# Nanobody variants against the UPF0235 protein AJ81_00340

The target is the UPF0235 protein AJ81_00340 from Thermotogaceae, or possibly one domain of it. The binder is a nanobody (VHH) of 115 residues.

Target sequence: MARVRIKVNPGARHESIEVMGDGTIKVGVTAPAVEGKANDAVCELLAKRLSLRKSDVKIVAGKTSKLKQMELPLSLEEIYRRLNRPPESRVVK

Starting nanobody: QLQLVESGGGLVQAGGSMRLSCAASRNIKYFVLGWHRQAPGKQRELVAKIMFDIISYADSVKGRFTISRDNTKNTVYLQMNSLKVEDTAVYYCAAYDLITGRQYWGQGTQVTVSS

Predicted structure:
């Protein structure tokens, strides 16, 4: 299990995941910041991108903030390794 | 708290080579390590970064510069080959803590490439 920082952009035009220069993971989702819809979309997108089950992706801090901590059943190194791979399922870039 | 100390800079002829070192005061495994540079009158720009085994370079240095690190020595390197006058700058080591999000900078080392 590792904890990783993410920054969420709800209501984006397209879904996206980008690793910034400081290692911050920026996650764009089309879902609005309403009643946990954006949070659910973030968990689903990360699970898909990281080849995890959605139930394995947990928000452990910042549920009402754009800056969140996630807890994942992967090492920190494996998280960043998987994010660096070009995903076949990536919709827009 | 992390201290970063650059070394290896100096004067070099165009076409030459130079290696910069950045010694960290503690373990750097969970950091994004990078080299930035600032030429006179220009903004500081990223040159190279390394995170675990993931490496990236600015287009202007691809094929000429190589970033590497030795976690057992807490040291990051920048091997600079085929140096050009436009590579003249102060080179800074930077570290970004993946756990805390904190950023650390060294004091910089001058690289001067003469024609």
């Amino acid at each position: 299990m590792a904890r990783v920082r993410i920054k969420v952009n709800p209501g984006a035009r397209h879904e996206s995941i980008e690793v910034m220069g400081d290692g911050t993971i920026k996650v764009g989702v089309t879902a609005p910041a309403v009643e946990g819809k954006a949070n659910d979309a973030v968990c689903e997108l990360l699970a898909k991108r990281l080849s995890l089950r959605k139930s394995d992706v947990k928000i452990v801090a910042g549920k009402t903030s754009k800056l969140k901590q996630m807890e994942l059943p992967l090492s920190l190194e494996e998280i960043y390794r998987r994010l660096n791979r070009p995903p076949e399922s990536r919709v827009v870039k | 708290q992390l201290q970063l100390v650059e070394s290896g800079g100096g004067l070099v002829q165009a076409g030459g080579s130079m290696r910069l070192s950045c010694a960290a005061s503690r373990n750097i495994k969970y950091f994004v390590l990078g080299w930035h540079r600032q030429a006179p009158g220009k903004q500081r720009e990223l040159v190279a970064k390394i995170m675990f085994d993931i490496i990236s370079y600015a287009d202007s240095v691809k094929g000429r510069f190589t970033i590497s690190r030795d976690n057992t020595k807490n040291t990051v390197y920048l091997q600079m080959n085929s140096l050009k006058v436009e590579d003249t700058a102060v080179y800074y080591c930077a570290a970004y803590d993946l756990i805390t999000g904190r950023q650390y900078w060294g004091q910089g080392t001058q690289v001067t490439v003469s024609s």

Numbering runs sequentially along each chain, with no antibody scheme applied. The site on the target combines a helical face (L76, E77, Y80, R81 and N84), strand residues (R3 to R5, V19, M20, G23 and T24) and a short loop (G21 and D22).

In the starting nanobody, CDR2 lies against the helix through M51, F52 and I54, with D53 close to the like charge of target E77. Y30 and V32 of CDR1 meet target L76 and D22, respectively. In CDR3, Y96 rests on target D22, while L98 spans target G23, L76 and Y80.

All structures and binding effects here come from computer models, and none is measured. Each step applies one or more swaps to the baseline, the best nanobody up to that point.

Step 1. Our calculations indicate that M51L+F52Y strongly disfavors complex formation. In the baseline, both CDR2 residues contact target Y80, and F52 also covers target L76 and E77. The variant cannot be placed reliably on the target, so the effects of the branched leucine and the added hydroxyl remain unresolved.

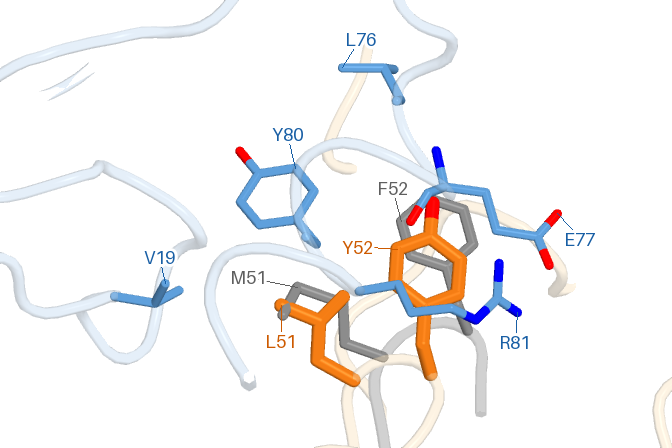
M51L+F52Y near target V19, L76, E77, Y80 and R81, with old side chains in gray, new ones in orange and target residues in blue. Here and below, any dashes link polar atoms that lie close in one sampled model; a bond that most other predictions lack is treated as absent in the text.

Step 2. M51L+G101D is predicted to weaken binding. Binder position 51 leaves target Y80 and only grazes V19, M20, G21 and G23, while D101 in CDR3 stays as marginal to target R5 as the glycine. The whole nanobody shifts, gaining some contacts but parting binder F52 from target L76 and binder Y96 from target D22. Neither swap can be blamed alone, and neither is kept.

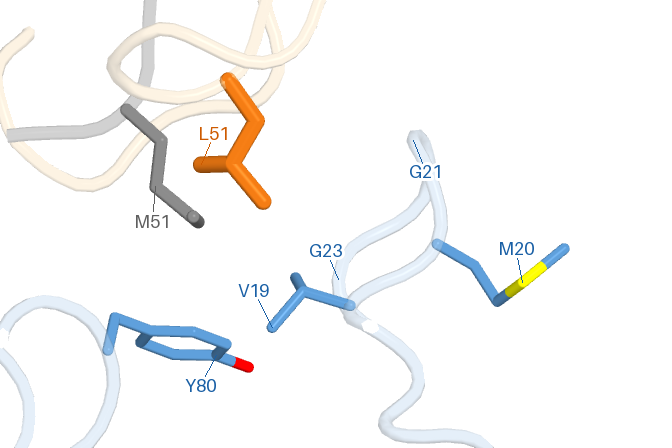
M51L with target V19, M20, G21, G23 and Y80.

Step 3. In the models, the Y30D+Y57F variant engages the target more strongly than the baseline does. D30 in CDR1 keeps the tyrosine's contact with target L76, and position 57 in CDR2 has no consistent partner before or after. These contacts do not explain the gain or show which swap supplies it. Both enter the baseline.

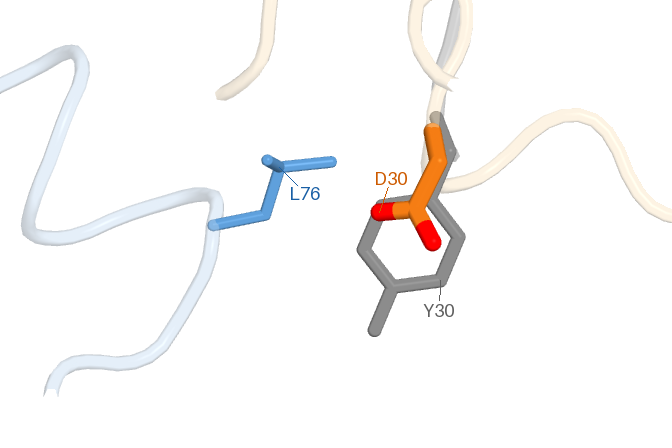
Y30D beside target L76.

Step 4. The expected effect of T100W is to weaken binding sharply. T100 in CDR3 only brushes target R5, and the much larger tryptophan makes no more than glancing contact with target R5 and Q69. A backbone hydrogen bond between binder L98 and target R5 disappears, suggesting that the bulk disturbs the loop without finding a surface to settle on.

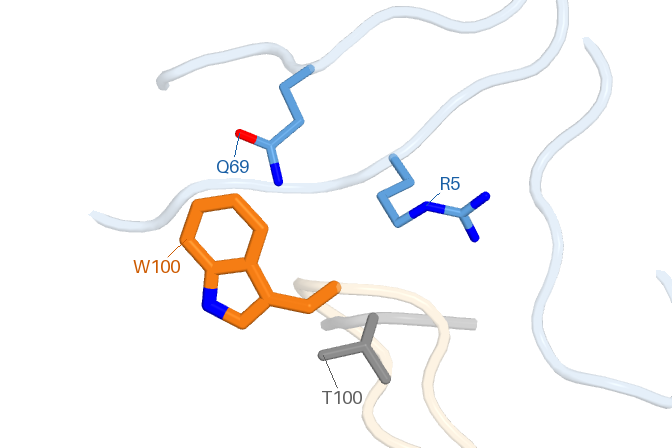
T100W with target R5 and Q69.

Step 5. The calculations show F52R heavily disfavoring the complex. The binder's phenyl ring lies across target L76, E77 and Y80, whereas the arginine variant has no dependable binding position. Although arginine could in principle pair with target E77, this patch seems to prefer a broad nonpolar face.

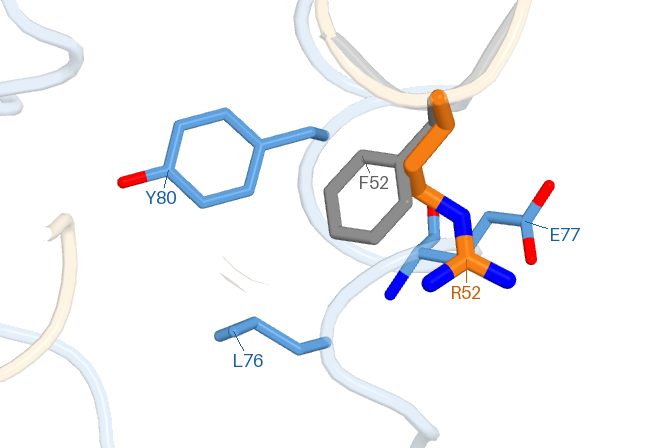
F52R laid onto the earlier design's pose, with target L76, E77 and Y80.

Step 6. In our screen, D30S is predicted to weaken binding. Binder D30 sits against target L76, which the shorter serine hardly reaches. Lost contact is a plausible cause, though the missing charge may also matter. D30 stays.

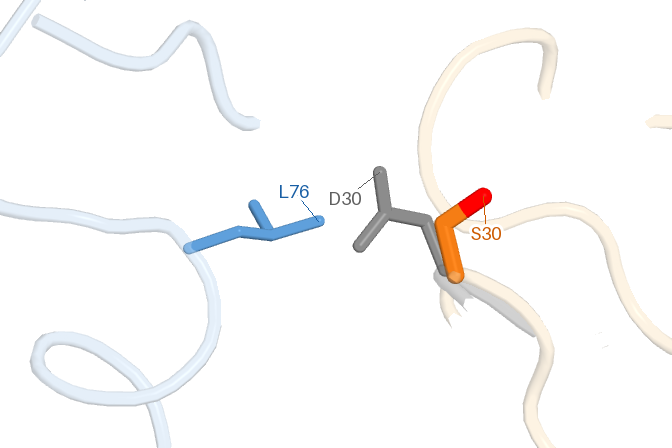
D30S beside target L76.

Step 7. The I54H variant is modelled as engaging the target less strongly than the baseline. I54 in CDR2 lies against target Y80 and N84, but histidine retains only a faint contact with N84. The backbone hydrogen bond between binder L98 and target R5 is also lost. A flat, polar ring probably fits this part of the helix less well than a branched hydrocarbon.

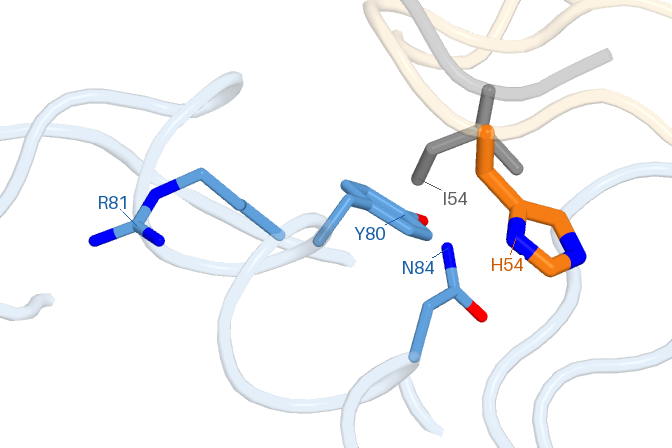
I54H with target Y80, R81 and N84.

Step 8. The computed effect of G101Y is to strengthen binding. Glycine offers target R5 almost nothing, whereas tyrosine lies against it and hydrogen-bonds to its backbone. Binder L98 gives up its own hydrogen bond to target R5 and its contact with target G23, but the new interactions appear to outweigh these losses. Y101 joins the baseline.

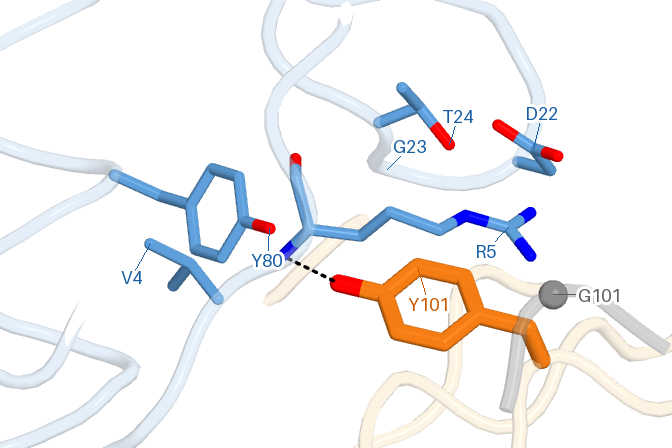
G101Y with target V4, R5, D22, G23, T24 and Y80.

Step 9. Our calculations indicate that V32H+Y101D greatly disfavors complex formation. Binder V32 only skims target G21 to G23, while Y101 supplies packing and a hydrogen bond at target R5. The variant yields no trustworthy arrangement. Removing the tyrosine is a likely cost, but the larger residue at position 32 may contribute.

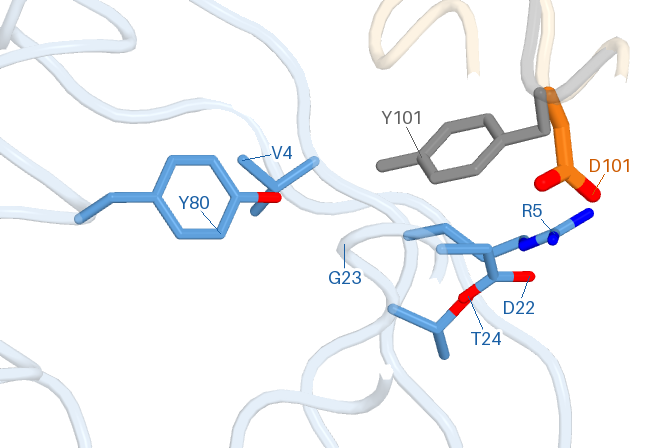
Y101D laid onto the earlier design's pose, with target V4, R5, D22, G23, T24 and Y80.

Step 10. L98F is predicted to weaken binding severely. L98 in CDR3 rests against target Y80, and with phenylalanine the complex can no longer be modelled with confidence. Both side chains are nonpolar, so the size and rigid shape of the ring are the likelier problem.

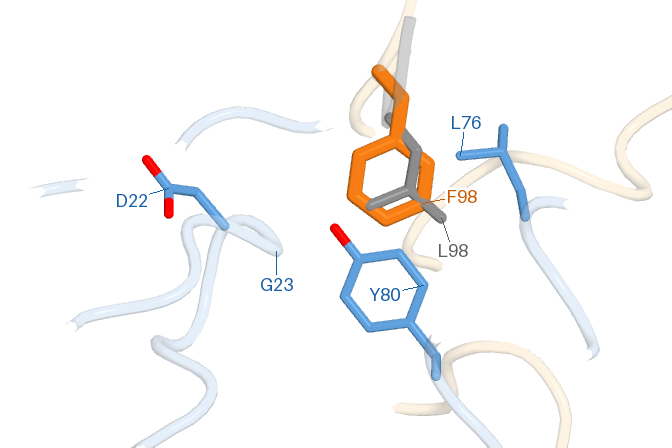
L98F with target D22, G23, L76 and Y80.

Step 11. The Y96N variant is expected to engage the target more strongly than the baseline. This CDR3 position contacts target D22 both before and after, so the contacts alone do not account for the gain. A compact polar amide may suit the acidic loop better than a large ring. N96 is carried forward.

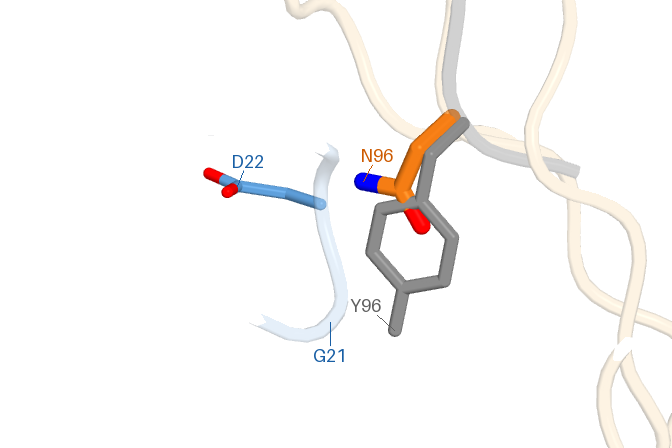
Y96N with target G21 and D22.

Step 12. In the models, N96F weakens binding by a wide margin. The binder's close contact with target D22 becomes a slight one, consistent with a nonpolar ring being a poor neighbor for a carboxylate. Binder D53 also moves away from target E77, but any relief of charge repulsion fails to compensate.

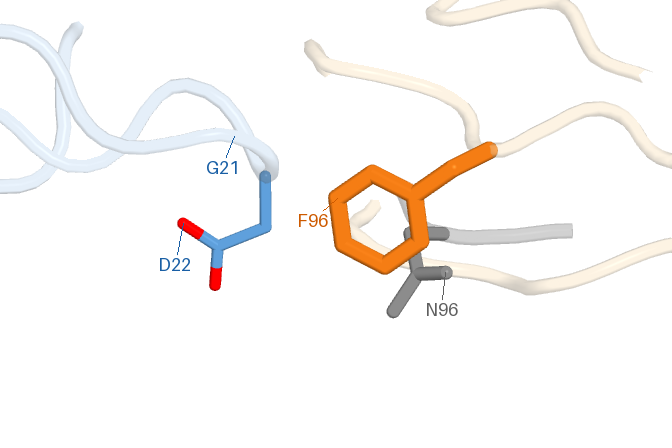
N96F with target G21 and D22.

Step 13. By our calculations, N96L disfavors complex formation. Leucine still meets target D22, binder K49 gains a hydrogen bond to the backbone of target G21, and binder M51 reaches target G23. However, binder L98 leaves target Y80, and Y101 loses its hydrogen bond to target R5. Since leucine is close to asparagine in size, polarity at position 96 may help seat CDR3.

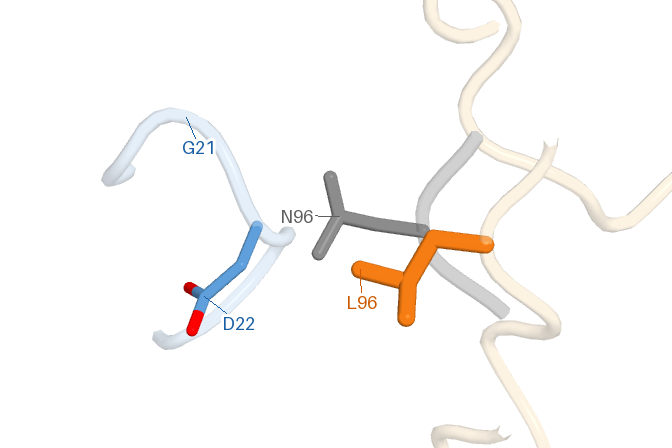
N96L with target G21 and D22.

Step 14. K49R is predicted to leave binding about unchanged. K49 in CDR2 lightly touches target M20 and G21, and arginine makes fuller contact with G21 while keeping the positive charge. The closer fit brings no clear benefit, so the baseline retains lysine.

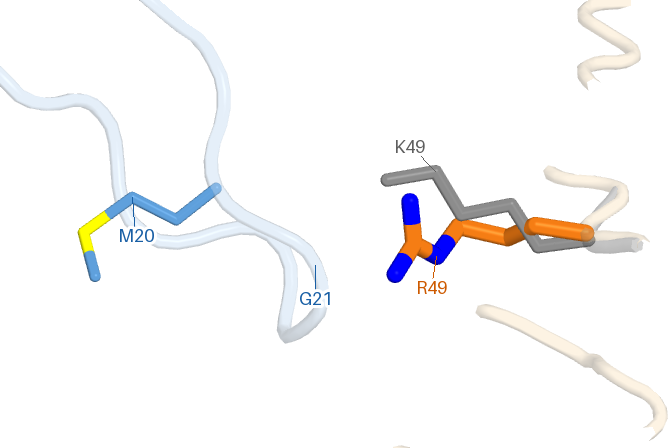
K49R with target M20 and G21.

Step 15. The F52V variant is computed to engage the target far less strongly than the baseline. Valine keeps the contact with target E77 but loses L76 and Y80. New contacts from binder K49, M51 and Y101 to target G21, V19 and D22, respectively, do not make up the difference. Position 52 apparently needs reach as well as nonpolar character.

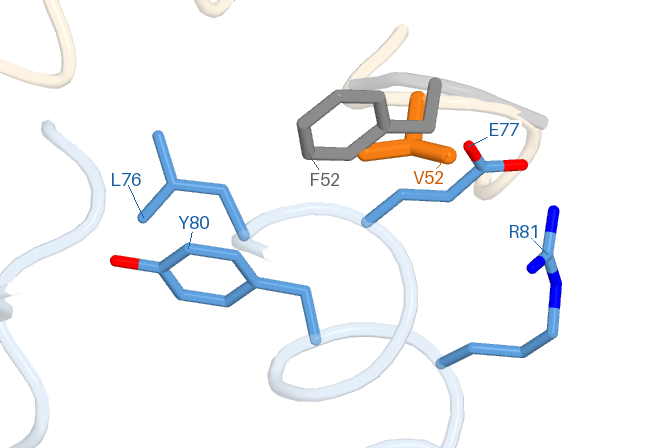
F52V with target L76, E77, Y80 and R81.

Step 16. The predicted effect of Y101H is weaker binding. In this baseline, Y101 lies against target R5 and G23 and hydrogen-bonds to the R5 backbone. Histidine stays against R5 but leaves G23 and bonds to target Q69 instead. Although binder K49 and L98 pick up target G21 and G23, respectively, the smaller ring seems only a partial substitute.

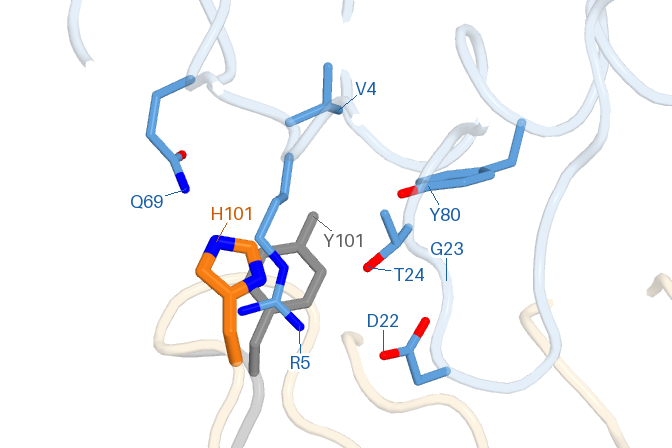
Y101H with target V4, R5, D22, G23, T24, Q69 and Y80.

Step 17. Our calculations indicate that F52R, now on a baseline carrying N96 and Y101, again strongly disfavors the complex. The ring that covers target L76, E77 and Y80 is removed, and no reliable placement emerges. The altered CDR3 does not appear to make that ring dispensable.

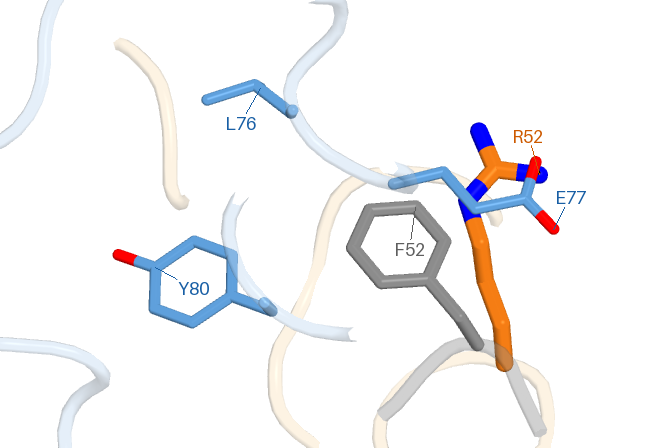
F52R with target L76, E77 and Y80.

Step 18. In the screen, I54V+L98S is predicted to weaken binding greatly. Both original residues contact target Y80, and I54 also meets target N84. Shortening both plausibly strips nonpolar cover from the helix, but the variant's binding position is uncertain and the two effects cannot be separated.

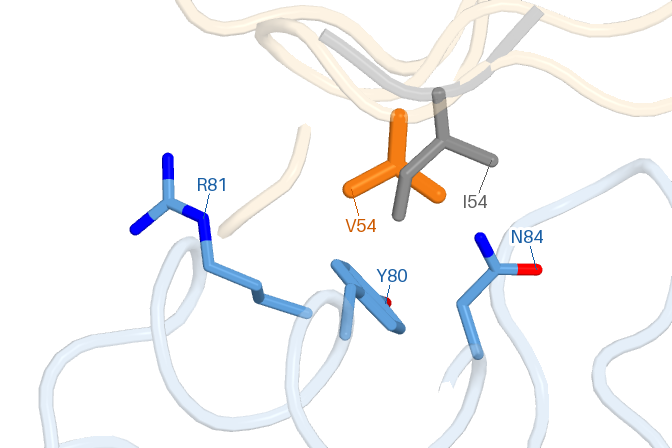
I54V with target Y80, R81 and N84.

Step 19. The modelled Y101V variant engages the target much less strongly than the baseline. Valine merely grazes target R5 and T24, giving up the tyrosine's hydrogen bond and its close fit against target R5 and G23. Binder I54 and D53 also draw away from target Y80 and E77, respectively. The short side chain probably cannot bridge the gap to the strand, and Y101 stays.

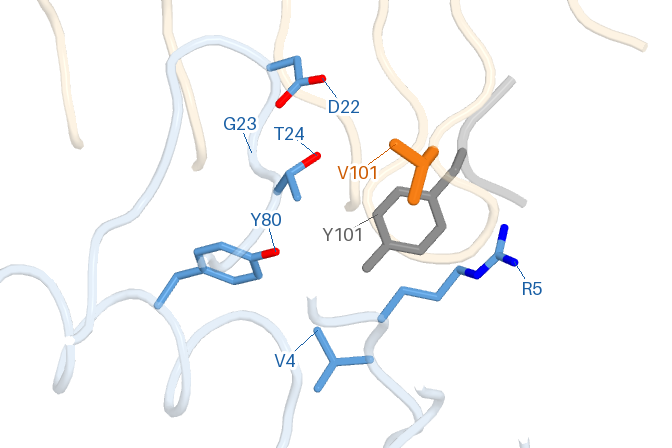
Y101V with target V4, R5, D22, G23, T24 and Y80.

The best design overall is the baseline set in step 11, which carries Y30D+Y57F+Y96N+G101Y. It is predicted to bind far better than the starting nanobody, and its interface is modelled with confidence.

Final nanobody: QLQLVESGGGLVQAGGSMRLSCAASRNIKDFVLGWHRQAPGKQRELVAKIMFDIISFADSVKGRFTISRDNTKNTVYLQMNSLKVEDTAVYYCAANDLITYRQYWGQGTQVTVSS

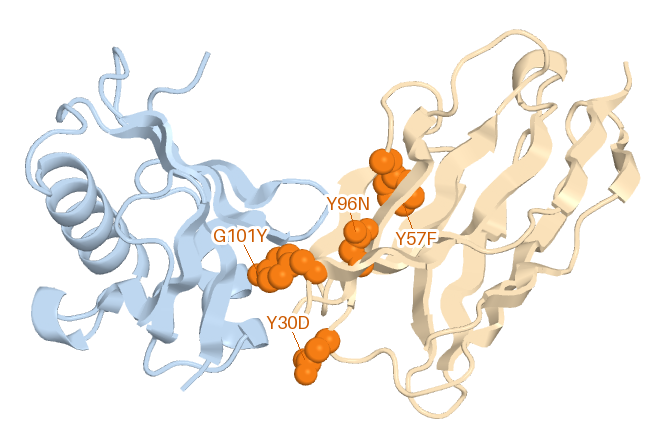
The final complex, with the target in pale blue, the binder in pale orange and the side chains that differ from the start as orange spheres.

The predictions favor a binder that covers the target helix with well-fitted nonpolar side chains. F52 spans target L76, E77 and Y80, while binder M51, I54 and L98 gather around that same Y80. At the target's strands and loop, they favor a tyrosine at binder position 101, able to both lie against target R5 and bond to its backbone, and a compact polar asparagine at 96 beside target D22. Aspartate is preferred to serine at binder position 30, although its benefit over tyrosine is not separated from Y57F. Position 49 accepts lysine or arginine.

On the binder, the predictions argue against arginine or a short side chain at 52, histidine at 54, bulky rings at 98 or 100, purely nonpolar residues at 96 and smaller replacements for Y101.